Shaping an antibody interface around an acidic loop

Carboxylates are costly to bury: any that lose their water need hydrogen bonds or positive charges in return. This site on the PBS lyase HEAT-like repeat from Crocosphaera watsonii posed that problem, with an acidic loop set among helices bearing nonpolar side chains.

Target sequence: MIYLKQTLFTDDLEICKIIIDLLGNQKCETVRNQSSEILEDFLLSNNPISQEPKIKQKMAVAFGELGNQTAISCLKKLSHDSNKSVKLHAVSGLKKNEH

Starting antibody Fv: VH: EVKLEESGAELVRPGASVTLSCAASGYTFTHHQIHWVKQPPVGGLEWIGTLAPESNAAAYNQNFKGRATLTADKSSSTAYMELRSLTSEDSAVYYCTRKEITLELFILRQSFAYWGQGTSVTVSS VL: DIQMTQSPSSLSASLGGKVTITCQSSQDIFNELGWYQHKPGKGPRLLIHYATILQPDIPSRFSGSGSGRDYSFSISNLEPEDTATYYCLQNYNYPYTFGAGTKLELK

Predicted complex (target, then binder):
Amino acid sequence: MIYLKQTLFTDDLEICKIIIDLLGNQKCETVRNQSSEILEDFLLSNNPISQEPKIKQKMAVAFGELGNQTAISCLKKLSHDSNKSVKLHAVSGLKKNEH
Amino acid sequence: EVKLEESGAELVRPGASVTLSCAASGYTFTHHQIHWVKQPPVGGLEWIGTLAPESNAAAYNQNFKGRATLTADKSSSTAYMELRSLTSEDSAVYYCTRKEITLELFILRQSFAYWGQGTSVTVSS
Amino acid sequence: DIQMTQSPSSLSASLGGKVTITCQSSQDIFNELGWYQHKPGKGPRLLIHYATILQPDIPSRFSGSGSGRDYSFSISNLEPEDTATYYCLQNYNYPYTFGAGTKLELK
Repeated sequence: MIYLKQTLFTDDLEICKIIIDLLGNQKCETVRNQSSEILEDFLLSNNPISQEPKIKQKMAVAFGELGNQTAISCLKKLSHDSNKSVKLHAVSGLKKNEH
Repeated sequence: EVKLEESGAELVRPGASVTLSCAASGYTFTHHQIHWVKQPPVGGLEWIGTLAPESNAAAYNQNFKGRATLTADKSSSTAYMELRSLTSEDSAVYYCTRKEITLELFILRQSFAYWGQGTSVTVSS
Repeated sequence: DIQMTQSPSSLSASLGGKVTITCQSSQDIFNELGWYQHKPGKGPRLLIHYATILQPDIPSRFSGSGSGRDYSFSISNLEPEDTATYYCLQNYNYPYTFGAGTKLELK
């Protein structure tokens, strides 16, 4: 997990997308919780790439797949994003987890 | 081939502003952040900040916050740095640079492999 | 901010000799450190990344070692073209920070 966290904090858009997808597809509950925390830290970081619309879209999808308390909190924040596509992906992730 | 081509030398007066440019080629401009580095005539290198080209989101070294502004024009694949309220301390060579990033066995390796040739700024007192 | 303490500030050495430059970080940087050569009129040149990995096209007489907070850089079989200023840079956390540099001159 520490290496995935280090890899996520890059400024290469395609590498970030790959790692975000990997974190969103974790199966083990403990690892899924860690994955949500890592993505939250990245979203709130001062790393400029975390603010790119395509990266926030990927995070919204990943949070929708993880669906835990941290992920839902982040989806709520992203549903108010200024970018229309980010908002729509975040709303979709929230809807996916209403049940 | 990744290339970063910087604008030409600048001679400016104290209190003025200057905008430096960094034209990128050989890669997809919006996929990588551009970083800026200062080289004063004496002393070592100092990291100024970095910019994500699509959103224009930036992070700054506190020493430059409020005086430097990083932007990009993705249609021309060009990054810009504006320096305001220039003093003699701003006389330096300014580089744009981009990281090379590789991922091997989930280990990230990153470094500044690509550099512009530098833009000399002289603030005459 | 992560402070990088580089020593020595200058070196004078003989052709064919060996020099070693060190950088110490104020915290663990997990090998997120590069070594750069800088010559007047040119942009910095990356020699070593991830503390120990030699860049393609860089001669094997350049090497890096270390981990944690303590990193070393060495040049063996010194050549006239090695006259330059050398820097370490940590790229672990913003703000990225350079060592103060080491000016190397050949006798």

Numbering is sequential along each chain; antibody residues are marked VH or VL, and unmarked residues belong to the target. All structures were modelled, and each effect came from comparing computed interfaces rather than from measurement.

Initially, VH Gln33, VH His35 and VH Lys99 converged on Asp11 in the loop. CDR-H2 lay against Pro48 and Glu52, while CDR-H3 reached Leu4, Thr7 and Ile15. Each variant was compared with the parent sequence, the best design up to that point.

The first variant, VH p.Leu103Val with VH p.Phe106Tyr, was predicted to destabilize the complex severely. The original side chains had rested against Thr7 and Leu4. Shortening one and adding a hydroxyl to the other may have spoiled that packing, but no reliable binding mode emerged to show how.

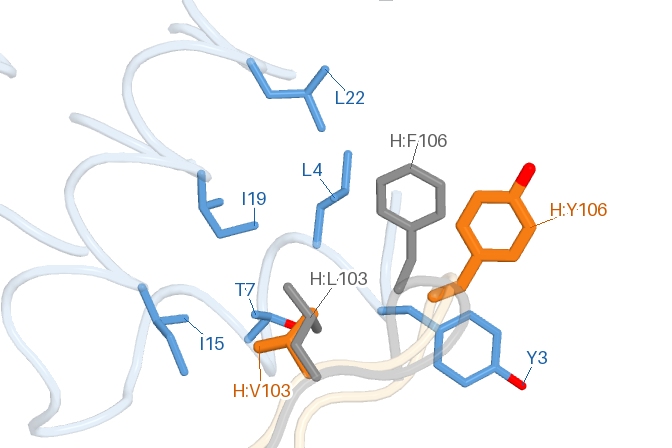
VH p.Leu103Val and VH p.Phe106Tyr overlaid on the parent's pose near Leu4 and Thr7, with old side chains gray, new ones orange and target residues blue. Dashes in these pictures mark polar contacts in a single prediction; a bond that most other predictions lack is treated as absent in the text.

Combining VH p.Glu54Ile with VH p.Leu108Phe was predicted to destabilize the complex. VH position 54 lost its backbone hydrogen bond to Glu52, and neighboring VH Ala52 left Pro48 and Glu52. VH Phe108 kept Thr7 but exchanged Thr10 for Ile15. The loosening of CDR-H2 may have outweighed the gains elsewhere.

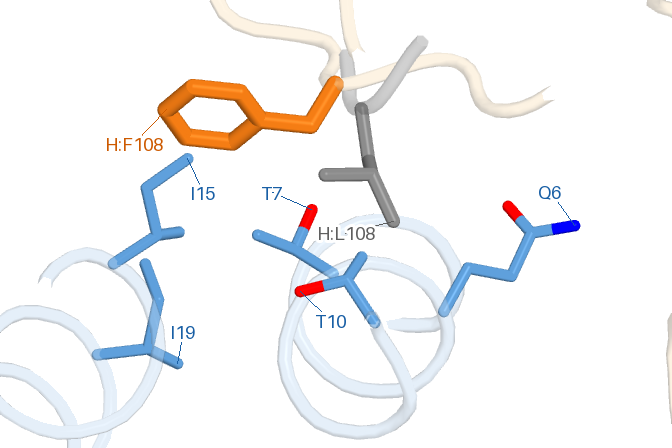
VH p.Leu108Phe near Thr7, Thr10 and Ile15.

Together, VH p.His32Arg and VH p.Gln33Leu in CDR-H1 were predicted to stabilize the complex. Histidine had merely lain against Asp12, whereas arginine added a salt bridge. Leucine gave up glutamine's hydrogen bonds but packed against Asp11 and Ile49. Charge pairing and nonpolar burial were both plausible contributors, and this variant became the parent sequence.

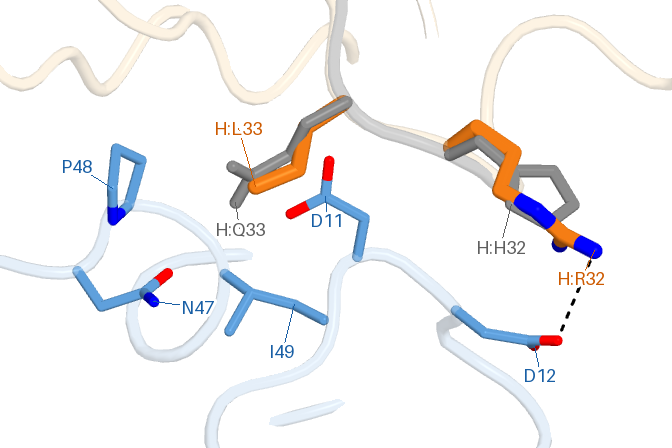
VH p.His32Arg and VH p.Gln33Leu near Asp11, Asp12 and Ile49.

For VH p.Ile107Leu with VH p.Gln110Glu, the prediction was a less stable complex. Neither residue at VH position 107 made a lasting contact. VH Glu110 traded a hydrogen bond to the Phe9 backbone for bonds to Thr10 and the Asp11 backbone, bringing its charge near Asp11. Repulsion or an altered loop shape could have contributed, but the pair did not separate them.

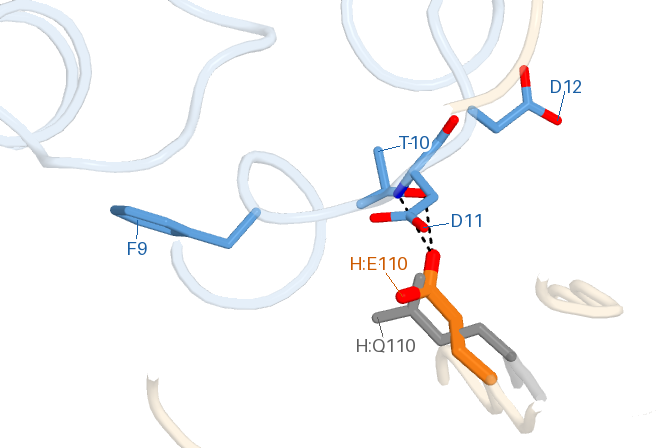
VH p.Gln110Glu near Phe9, Thr10 and Asp11.

VH p.Leu33His and VH p.His35Tyr were predicted to destabilize the complex greatly. The model could not place this variant with confidence. Both parent residues had touched Asp11, VH His35 through a hydrogen bond, so the bulkier replacements may have crowded the aspartate.

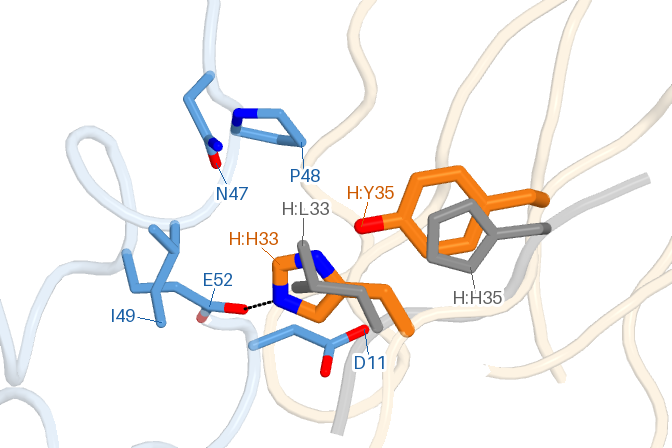
VH p.Leu33His and VH p.His35Tyr near Asp11, Pro48 and Ile49.

Pairing VH p.Lys99Arg with VL p.Tyr94Val also brought a large predicted destabilization. Arginine preserved the salt bridge to Asp11, but valine lost the tyrosine's packing against Asn46, Asn47 and Pro48. That lost surface was the more visible explanation, although a cost from the larger cation could not be excluded.

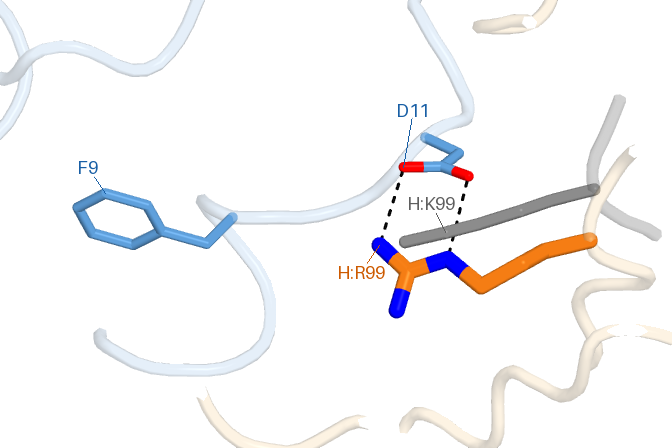
VH p.Lys99Arg near Phe9 and Asp11.

In CDR-H2, VH p.Ala52Leu with VH p.Ala57Asn was predicted to stabilize the complex. VH position 52 shifted from Pro48 and Glu52 to Ile49, a natural partner for leucine. VH Asn57 let go of Gln51 but stayed against Pro48 and hydrogen-bonded to its backbone. These gains apparently outweighed the loss of backbone bonds from VH Glu54 and VH Ser55 to Glu52. Both mutations entered the parent sequence.

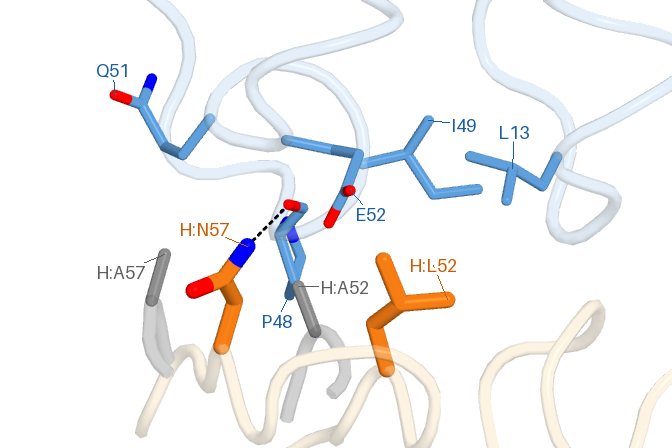
VH p.Ala52Leu and VH p.Ala57Asn near Pro48, Ile49 and Glu52.

Introducing VH p.His31Asn and VH p.Leu33Asn was predicted to destabilize the complex markedly. VH Asn31 gained hydrogen bonds to Asp12 and the Glu14 backbone but stopped packing against Leu13 and Glu14. VH Asn33 lost Pro48, Ile49 and the backbone bond to Asp11. New polar contacts seemed poor compensation for the lost packing.

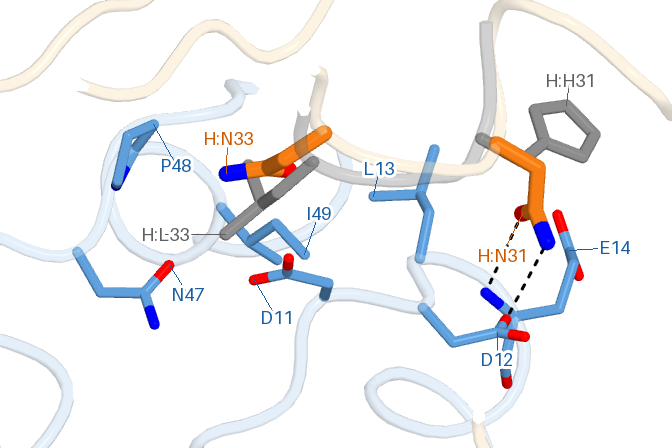
VH p.His31Asn and VH p.Leu33Asn near Asp11, Leu13, Pro48 and Ile49.

With VH p.Ser55Trp and VL p.Glu32Ala, predicted stability fell. Serine's hydrogen bond to Glu52 gave way to simple packing, probably a poor exchange for a carboxylate, and VH His31 stopped packing against Leu13 and Glu14. VL position 32 only grazed Gln6 in either form.

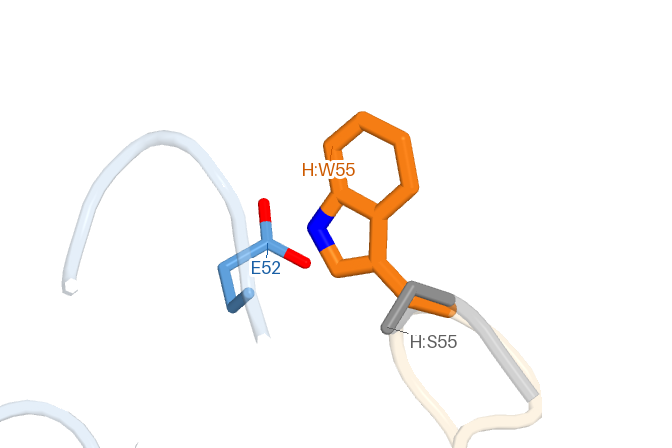
VH p.Ser55Trp beside Glu52.

The variant carrying VH p.Leu52Asp and VH p.Ser55Tyr was predicted to destabilize the complex severely. No dependable structure resulted. In the parent's geometry, aspartate would have put a charge against nonpolar Ile49, while tyrosine would have replaced the small hydrogen-bonding partner of Glu52.

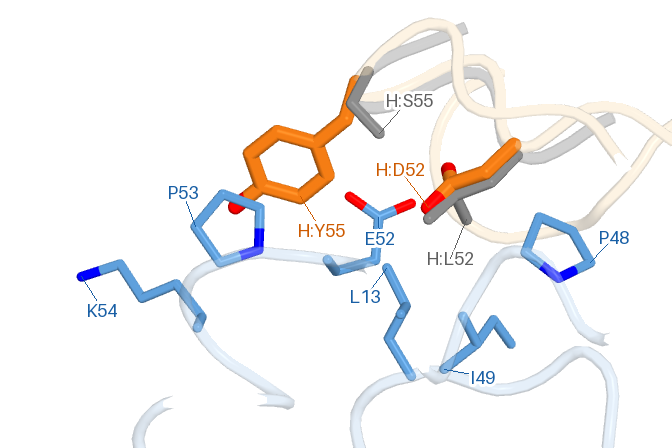
VH p.Leu52Asp and VH p.Ser55Tyr near Pro48, Ile49 and Glu52.

VH p.Leu33Tyr plus VH p.Ala58Glu likewise gave a large predicted loss of stability. Again the binding mode was uncertain. VH Ala58 had only brushed Pro48, whereas VH Leu33 had fitted among Asp11, Pro48 and Ile49, where tyrosine may have been too large. The added negative charge may also have been unwelcome.

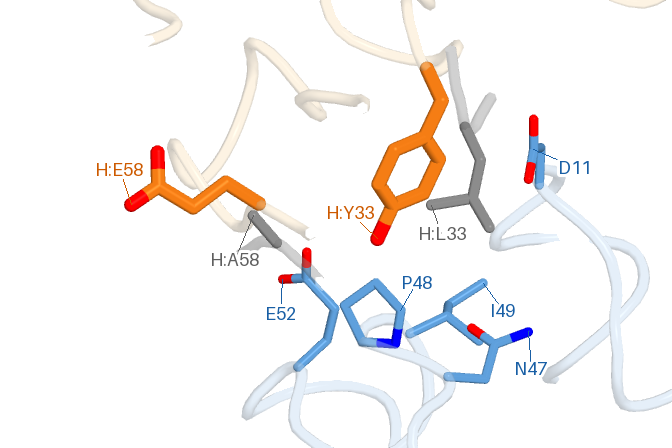
VH p.Leu33Tyr and VH p.Ala58Glu near Asp11, Pro48 and Ile49.

In CDR-L3, VL p.Tyr92Phe and VL p.Tyr96Phe left predicted stability essentially unchanged. VL Phe92 came just within reach of Gln6, and VL position 96 lost a marginal contact with Asp11. Neither hydroxyl appeared important, and the parent sequence was retained.

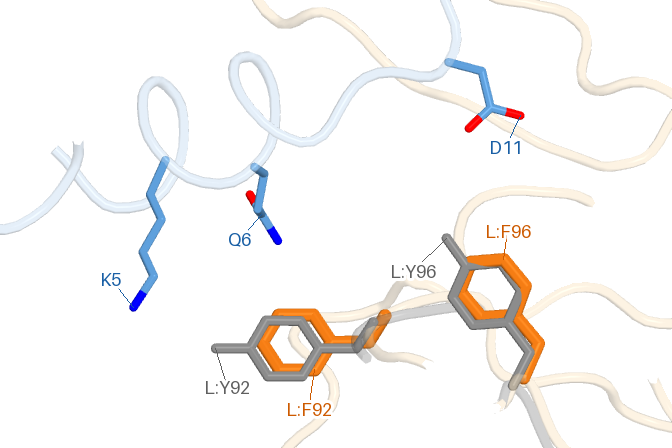
VL p.Tyr92Phe and VL p.Tyr96Phe near Lys5, Gln6 and Asp11.

VH p.His31Asn, now with VL p.Glu32Asn, was predicted to be roughly neutral and was not adopted. VH Asn31 lost histidine's packing but kept the backbone hydrogen bond to Leu13, while VL position 32 remained peripheral. This tolerance suggested that VH p.Leu33Asn had caused most of the earlier loss when the two asparagines were introduced together.

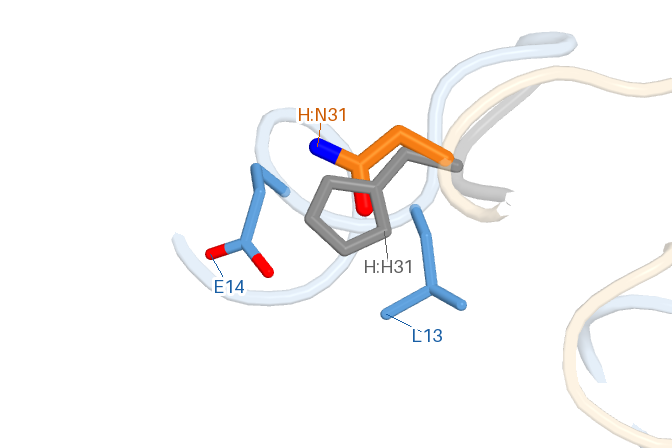
VH p.His31Asn beside Leu13 and Glu14.

In CDR-H3, VH p.Leu103Phe with VH p.Gln110Glu was predicted to stabilize the complex. VH Leu103 no longer had a consistent partner, but phenylalanine reached Ile15, and the backbones of VH Phe106 and VH Leu108 gained hydrogen bonds to Tyr3. VH Glu110 retained bonds to Thr10 and the Asp11 backbone despite the nearby like charge. Its earlier appearance in a less stable variant made phenylalanine the likelier contributor, though the backgrounds differed. Both mutations were carried forward.

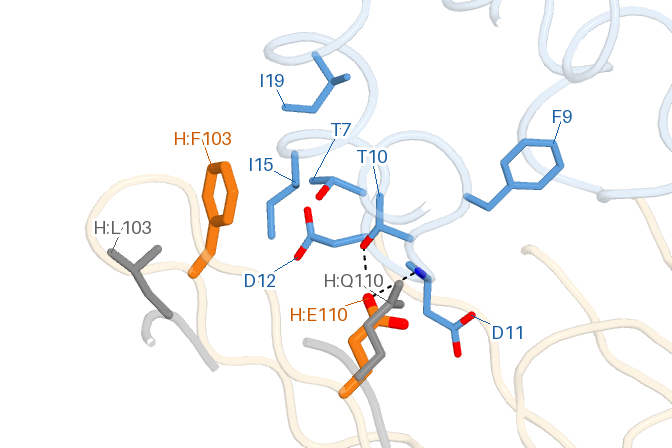
VH p.Leu103Phe and VH p.Gln110Glu near Thr10, Asp11 and Ile15.

Combining VH p.Phe103Tyr with VH p.Leu108Phe was predicted to destabilize the complex. VH Tyr103 lost Ile15, perhaps because its hydroxyl suited that nonpolar surface poorly. VH Phe108 again lost Thr10, and the backbone bonds to Tyr3 disappeared.

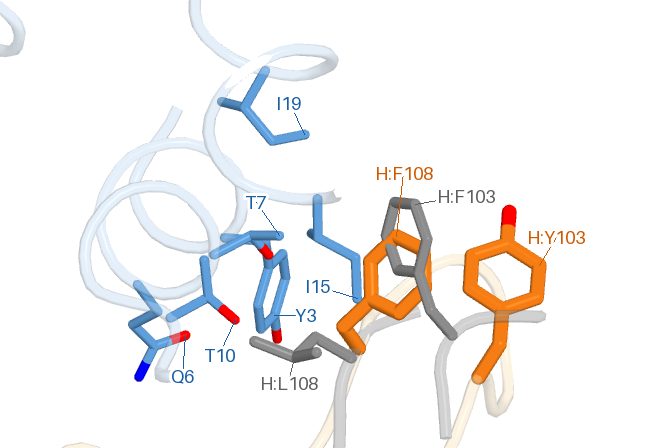
VH p.Phe103Tyr and VH p.Leu108Phe near Tyr3, Thr10 and Ile15.

The best design thus carried p.His32Arg, p.Gln33Leu, p.Ala52Leu, p.Ala57Asn, p.Leu103Phe and p.Gln110Glu, all in VH. Its confidently modelled complex was predicted to be far more stable than the starting one.

Final sequence: VH: EVKLEESGAELVRPGASVTLSCAASGYTFTHRLIHWVKQPPVGGLEWIGTLLPESNNAAYNQNFKGRATLTADKSSSTAYMELRSLTSEDSAVYYCTRKEITFELFILRESFAYWGQGTSVTVSS VL: DIQMTQSPSSLSASLGGKVTITCQSSQDIFNELGWYQHKPGKGPRLLIHYATILQPDIPSRFSGSGSGRDYSFSISNLEPEDTATYYCLQNYNYPYTFGAGTKLELK

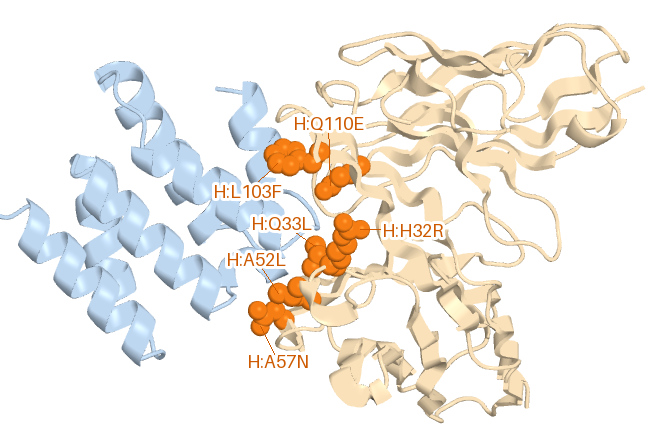
The whole final complex, with the target pale blue, the antibody pale orange and side chains that differ from the start as orange spheres.

Overall, the predictions favored meeting the acidic loop with cations and hydrogen-bond donors: VH Lys99 and VH His35 at Asp11, and VH Arg32 at Asp12. Around Pro48 and Ile49, they favored leucine at VH positions 33 and 52, a backbone-binding asparagine at VH position 57 and the aromatic ring of VL Tyr94. VH Phe103 and VH Leu108 supplied nonpolar cover for Ile15 and Thr7, VH Ser55 gave Glu52 a small polar partner, and either glutamine or glutamate at VH position 110 could bond to Thr10.

Because mutations came in pairs, the warnings remained inferences. The predictions argued against histidine, asparagine or tyrosine at VH position 33, aspartate at VH position 52, large rings at VH positions 55 and 108, valine or tyrosine at VH position 103, and shrinking VL Tyr94.